# Tuning a nanobody against an Amycolatopsis carrier domain

A glycine, the one amino acid without a side chain, sits in a helix among the larger residues of this binding site. The site is mostly helical and belongs to a carrier domain-containing protein from Amycolatopsis.

Target sequence: MSHGEHAPADRQDLDGLVIGIWRDVLSGPVGPDDDFFALGGDSIKAGQIVARLRKQARTGLSLAEFLAEVSTPRELAALVRARAV

Starting nanobody (VHH): QVQLQESGGGLVQAGGSLRLSCAASGSSFVILSMGWYRQAPGKEREFVAGIDIRGIINYADSVKGRFTISRDNAKNTVYLQMNSLKPEDTAVYYCAVFVVRYDDDTGIVYPEYDYWGQGTQVTVSS

Computed backbone of the complex, before any changes:
């Protein structure tokens, strides 16, 4: 069980959090390297993912950054980590 | 909500160059793609060039090698560099942007929508 440490535990749990959000929003199975648009993603679902992730991971991720730079859950997690300074 | 400001049209001799720009302004939107269409008298509006949010570019065959599209994401602005202009390029050029709007406070995302500029005349004389 994590100690609730906000920095290291958040980074270790982030991939699971991202995948969970994608599964919920896309209503289906999601692997870490699955392509967002191939899974039936669109800009509305992208907005739902960004909104949830901003709240749950307390990140400043924007919808524009998601749409421009993210194809997979792994890439999203990496982008969120890169912004956590 | 989104406003487009086009500039750069005008009269030019064949073989000359013009640069069009189109700036999108407003709040709480994301540009999915930006591009240019043109309409000559008596003809249907046709695609000229487009660039999407990831930087993927498409050109109409009639302008390949002569026109170059580019964008400045920080300014929400698209540019069309038109070189080696021909009389056949004479048309009204329209900026078009494909946009997602959202509510900053609630995070609600609205369906995509196309915004069109008022058009700018390009006239290429012999």

Every structure and outcome here is computed, and no binding has been measured. Numbering runs sequentially along each chain rather than following an antibody scheme. Each round makes substitutions in the running best, initially the starting nanobody, and is compared with it.

At the start, the binder's CDR1 loop rests V30 against target L63 and A64. In CDR2, I53 lies on target L67 and A68, and R54 hydrogen-bonds nearby. CDR3 meets target S43, I44 and G47. The target has an R54 too, always called target R54 here.

## Round 1: L32F + E112Q

What does an aromatic ring in CDR1 do, paired with one less charge in CDR3?

Result: The design ranks lower. Binder L32 only grazes target L67, while E112 hydrogen-bonds to target S43. The variant has no reliable docked structure, so crowding by the ring and a weakened hydrogen bond both remain possible causes.

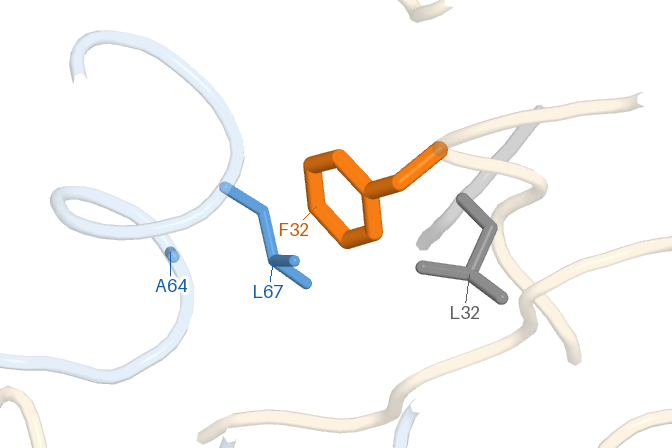
L32F near target A64 and L67, with the old side chain gray, the new one orange and target residues blue. Each close-up shows one of several predicted models, with close polar atoms joined by dashes; the text follows the consensus of the predictions, so the two can differ.

## Round 2: V30Y

How does tyrosine compare with valine in CDR1?

Result: Predicted affinity falls. Binder V30 fits against the nonpolar target L63 and A64, but with tyrosine the complex is no longer placed confidently. The ring is probably too large for this spot.

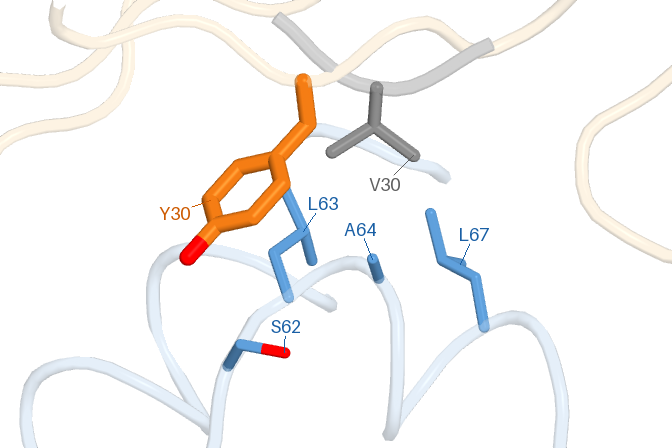
V30Y with target S62, L63, A64 and L67.

## Round 3: Y102W

What happens when a CDR3 tyrosine becomes tryptophan?

Result: This variant ranks lower. Binder Y102 just brushes target L63. Tryptophan offers more surface, yet in this sequence it yields no dependable binding pose, and the contacts do not say why.

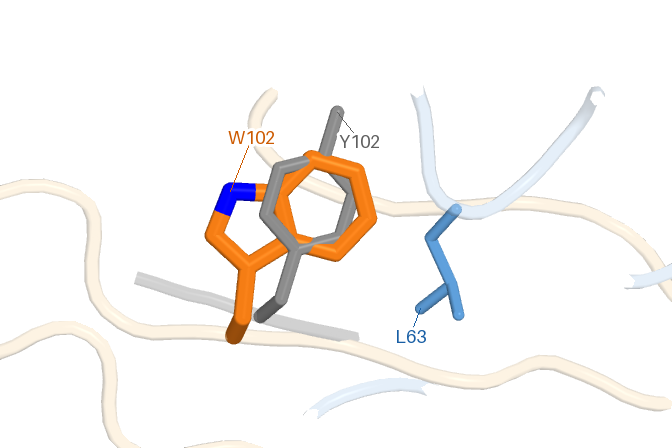
Y102W beside target L63.

## Round 4: F98K + Y102W + D104Q

How does the same tryptophan fare with two other CDR3 substitutions?

Result: Predicted affinity rises, and this becomes the running best. Binder W102 hydrogen-bonds to the backbone of target G47 and spreads across target G47, V50, R54, S62 and L63. Glycine's lack of a side chain plausibly leaves room for the broad ring.

Binder Q104 lies against target R54 and hydrogen-bonds to it, where D104 had no lasting contact. Position 98 stays off the target, and binder V100 loses its contact with target S43. Since Y102W alone ranks lower, the tryptophan appears to need one or both companions.

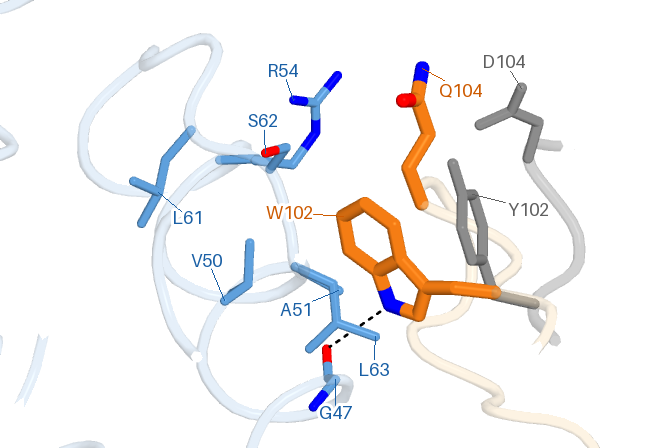
Y102W and D104Q with target G47, V50, A51, R54, L61, S62 and L63.

## Round 5: R54I + Q104E

What comes of trading the CDR2 arginine for isoleucine while making position 104 acidic?

Result: Predicted affinity decreases. Binder R54 leans on target F37 and hydrogen-bonds to target S71 and the backbone of L67 and V70, bonds that isoleucine's side chain cannot make. Glutamate could in principle pair with target R54, but the variant's placement is too uncertain to tell.

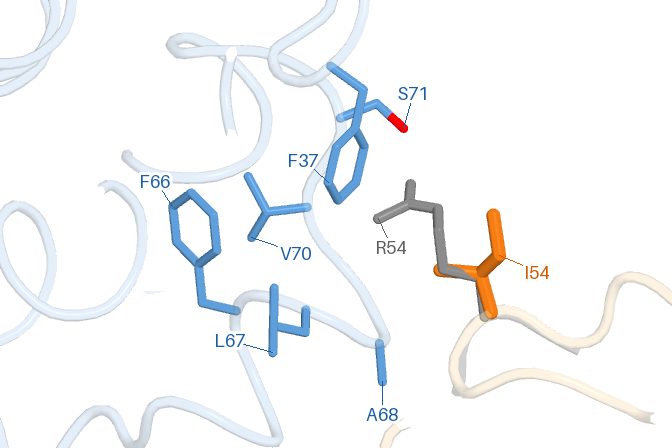
Binder R54I with target F37, F66, L67, A68, V70 and S71.

## Round 6: D105G + V109L

How does CDR3 respond to losing one side chain and lengthening another?

Result: The pair ranks lower. Binder L109 keeps valine's contact with target I44 and also reaches target L63, while binder W102 loses both S62 and L63. Leucine may be competing with the tryptophan for space. Glycine at 105 also gives up a faint contact with target A51 and could loosen the loop.

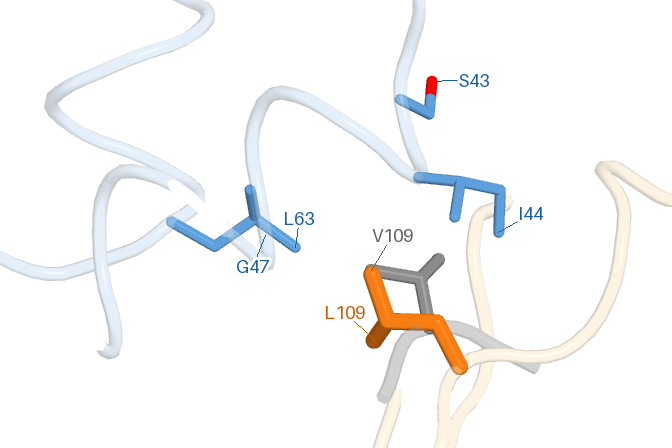
V109L with target S43, I44, G47 and L63.

## Round 7: L32F + R54W + G107F

What does a new aromatic residue in each binding loop do?

Result: Predicted affinity falls sharply, and no trustworthy pose emerges. Binder G107 skims target I44, G47, Q48 and A51, so a ring there may collide with the helix. Tryptophan cannot reproduce binder R54's hydrogen-bond network, and L32F adds bulk by target L67. Any of the three could contribute.

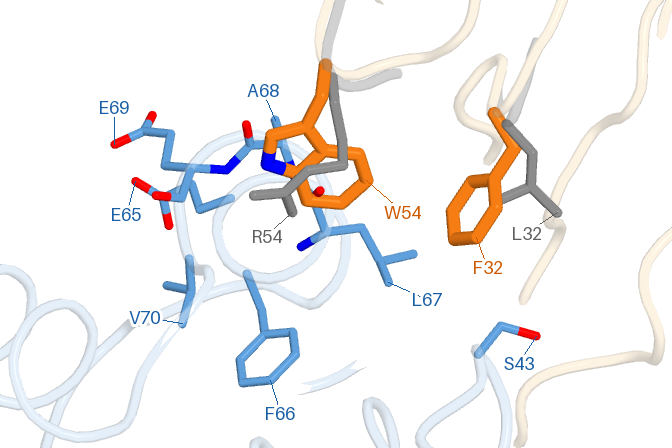
Binder R54W and L32F, laid onto the earlier design's pose, with target S43, E65, F66, L67, A68, E69 and V70.

## Round 8: S28G + I108T

What is the effect of smaller residues in CDR1 and CDR3?

Result: The ranking is essentially unchanged, and neither substitution is kept. Binder positions 28 and 108 make no persistent target contact before or after, which fits the flat outcome.

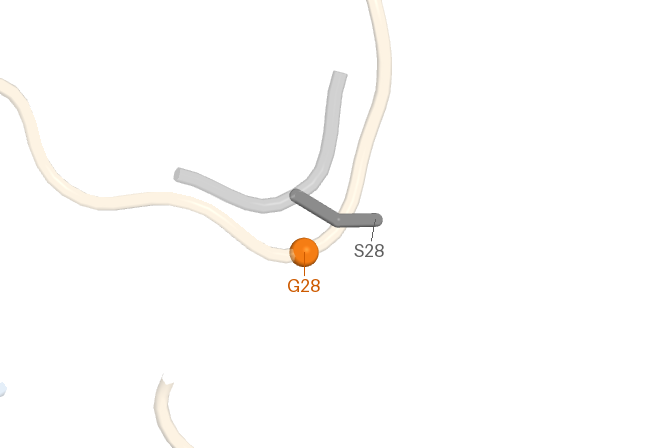
S28G, with no target residue close enough to draw.

## Round 9: V30L + L32V + T106M

How does swapping CDR1's valine and leucine work out, along with a methionine in CDR3?

Result: Predicted affinity decreases. Binder L30 touches target L63 and A64, whereas V30 in the running best holds only A64, and binder E112 regains contact with target S43. Position 32 still grazes target L67, and M106 loses threonine's light touch on target A51. These contacts do not explain the drop, and they show that touching more need not mean ranking higher.

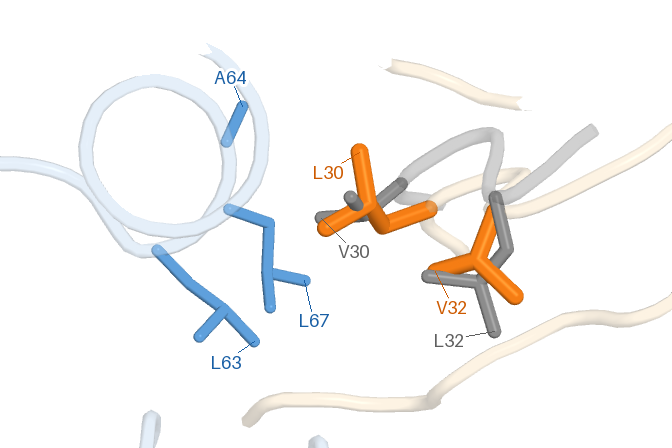
V30L and L32V with target L63, A64 and L67.

## Round 10: I53L + V109N

What follows from an isomer swap in CDR2 and a polar residue in CDR3?

Result: The design ranks far lower, with no convincing docked arrangement. Binder I53 sits on target L67 and A68, and V109 on target I44. Leucine changes the shape of the first nonpolar contact, and asparagine brings an amide to the second. Either could be costly.

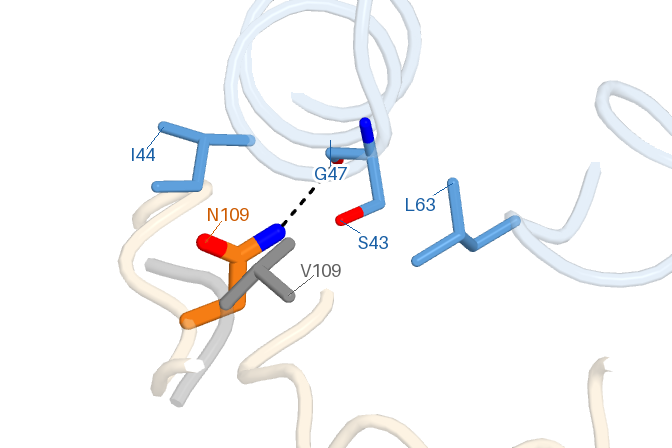
V109N with target S43, I44, G47 and L63.

## Round 11: R54L

What does leucine do in place of the CDR2 arginine, with nothing else changed?

Result: Predicted affinity falls steeply, and the pose becomes unreliable. Leucine is shorter and has no side-chain donors for target S71 or the backbone of L67 and V70. This isolates binder R54 as important, most likely for its reach and hydrogen bonding.

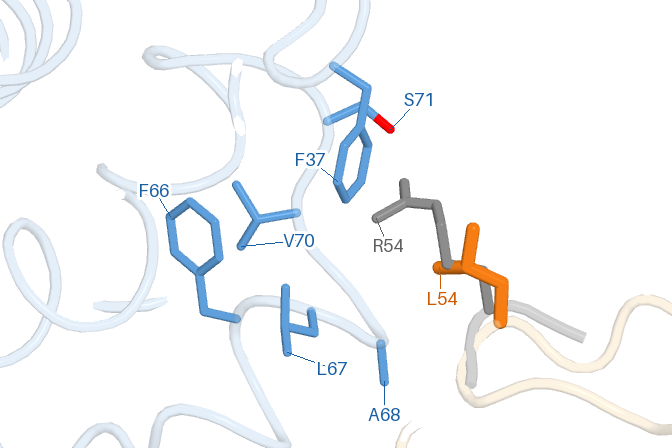
Binder R54L with target F37, F66, L67, A68, V70 and S71.

## Round 12: I56N + Y113E

How do more polar residues in CDR2 and CDR3 perform?

Result: The design ranks higher, and both substitutions carry forward. Neither binder position contacts the target consistently, before or after. An effect on loop shape or overall charge is possible, but the contacts offer no explanation.

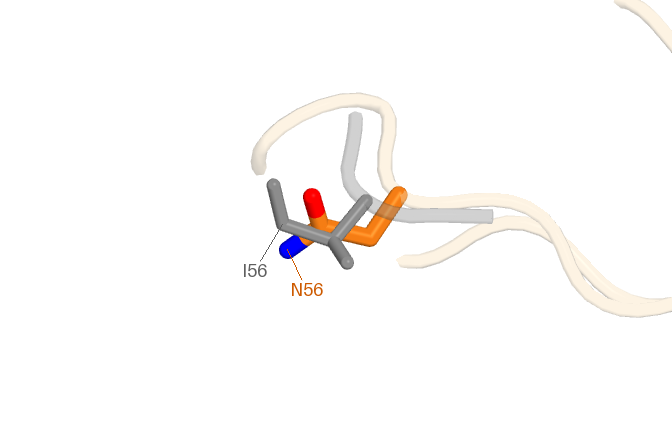
I56N, with no target residue near enough to show.

## Round 13: R54Q + V109R

What if CDR2 gives up its arginine and CDR3 gains one?

Result: Predicted affinity decreases greatly, leaving no credible pose. Glutamine can donate hydrogen bonds, but it is neutral and shorter than binder R54, so it may miss the target backbone. R109 puts a long, charged chain where valine nestles against target S43 and I44. The two effects cannot be separated.

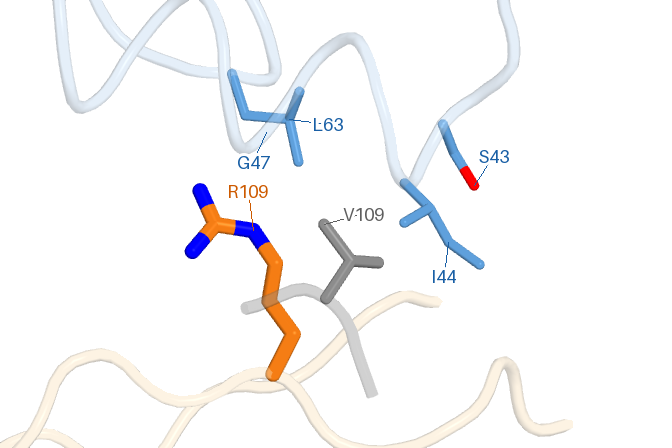
V109R, laid onto the earlier design's pose, with target S43, I44, G47 and L63.

## Round 14: V99G

What happens when a valine near the base of CDR3 becomes glycine?

Result: Predicted affinity increases, giving a new running best. Binder position 99 has no stable target contact as either residue. Glycine's backbone freedom may help the loop settle, though that is only an inference.

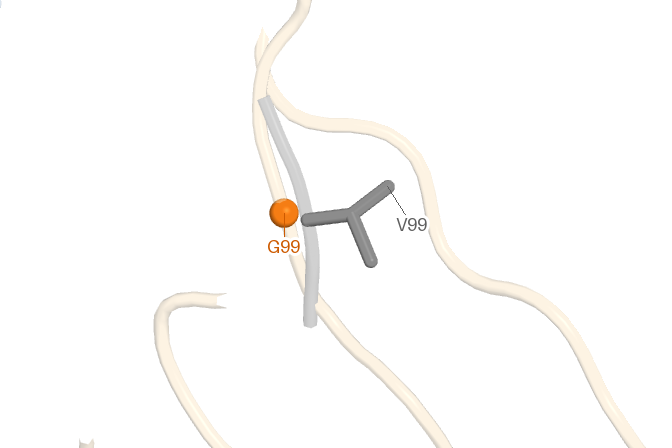
V99G, with no target residue within drawing range.

## Round 15: R54E + D105S + T106S

How does a charge reversal in CDR2 combine with two serines in CDR3?

Result: The variant ranks much lower and cannot be docked with confidence. Glutamate replaces binder R54's donors with acceptors, a poor match for target backbone carbonyls. Binder D105 makes a backbone hydrogen bond to target K55, and T106 brushes target A51. The serines could disturb these, but round 11 makes the arginine the leading suspect.

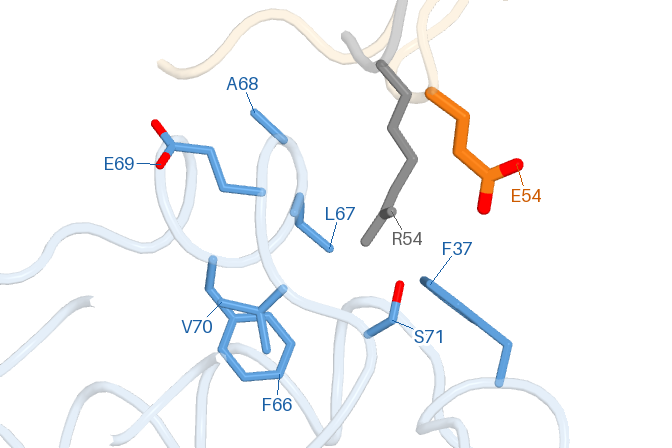
Binder R54E, laid onto the earlier design's pose, with target F37, F66, L67, A68, E69, V70 and S71.

## Round 16: W102Y

How does the original tyrosine do in the remodelled CDR3?

Result: Predicted affinity falls. Binder Y102 keeps the backbone hydrogen bond to target G47 and still lies against G47 and L63, but it no longer covers target V50, R54 or S62. In this background, tryptophan's advantage seems to be its wider ring system.

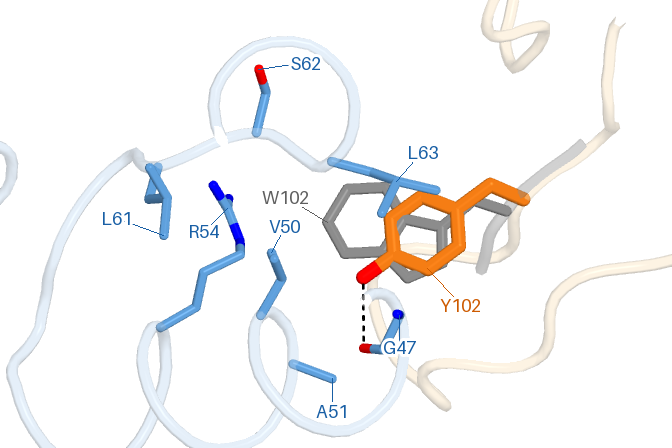
W102Y with target G47, V50, A51, R54, L61, S62 and L63.

## Round 17: S28G + N58D

What does the CDR1 glycine do when paired with an aspartate in CDR2?

Result: The design ranks higher, and both substitutions are kept. Neither binder position holds a target contact in either form, so the gain has no direct explanation. S28G made no net difference alongside I108T, which hints at N58D, but neither is tested alone.

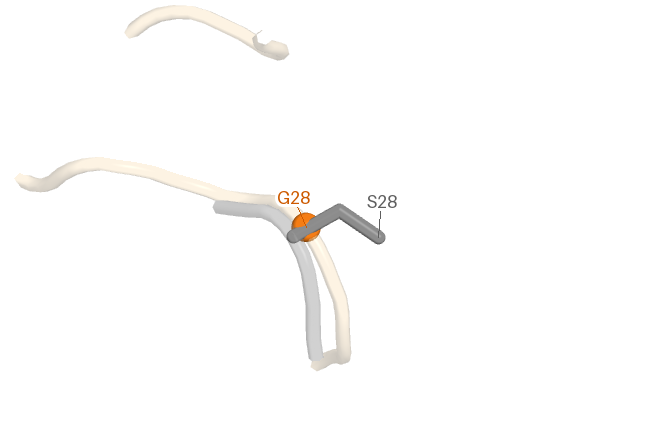
S28G, with no target residue nearby to draw.

## What this target wants from a binder

The best design overall comes from round 17 and carries S28G + I56N + N58D + F98K + V99G + Y102W + D104Q + Y113E. It ranks far higher than the start, and its predicted interface is confident.

Final sequence: QVQLQESGGGLVQAGGSLRLSCAASGSGFVILSMGWYRQAPGKEREFVAGIDIRGNIDYADSVKGRFTISRDNAKNTVYLQMNSLKPEDTAVYYCAVKGVRWDQDTGIVYPEEDYWGQGTQVTVSS

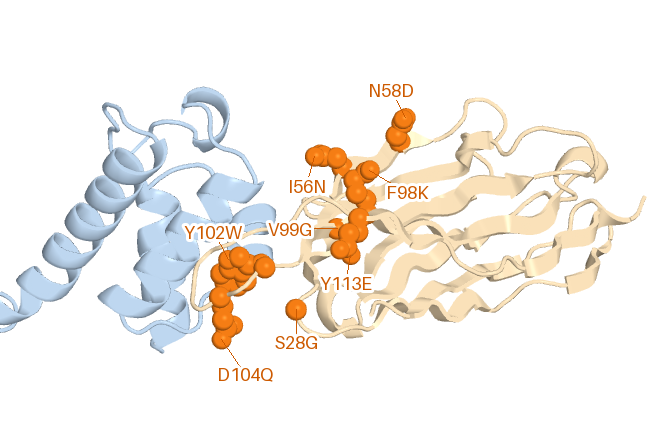
The final complex, with the target pale blue, the binder pale orange and side chains that differ from the start as orange spheres.

The predictions favor two anchors. Binder R54 supplies long-reaching hydrogen-bond donors to the backbone of target L67 and V70. Binder W102 bonds to the backbone of target G47 and covers G47, V50, A51, R54, S62 and L63, though it ranks higher only in designs that also carry K98 and Q104. The polar Q104 engages target R54, and binder D105's backbone meets target K55.

Around the anchors, the predictions favor compact, branched nonpolar side chains: binder V30 on target L63 and A64, I53 on target A64, L67 and A68, and V109 on target I44. Positions without target contact, such as 99, are also worth varying.

They argue against replacing binder R54, placing a ring at 30, or shrinking W102 in the remodelled loop. Bulk at 32 or 107 and larger or polar residues at 109 also look unfavorable, though these appear only in combinations.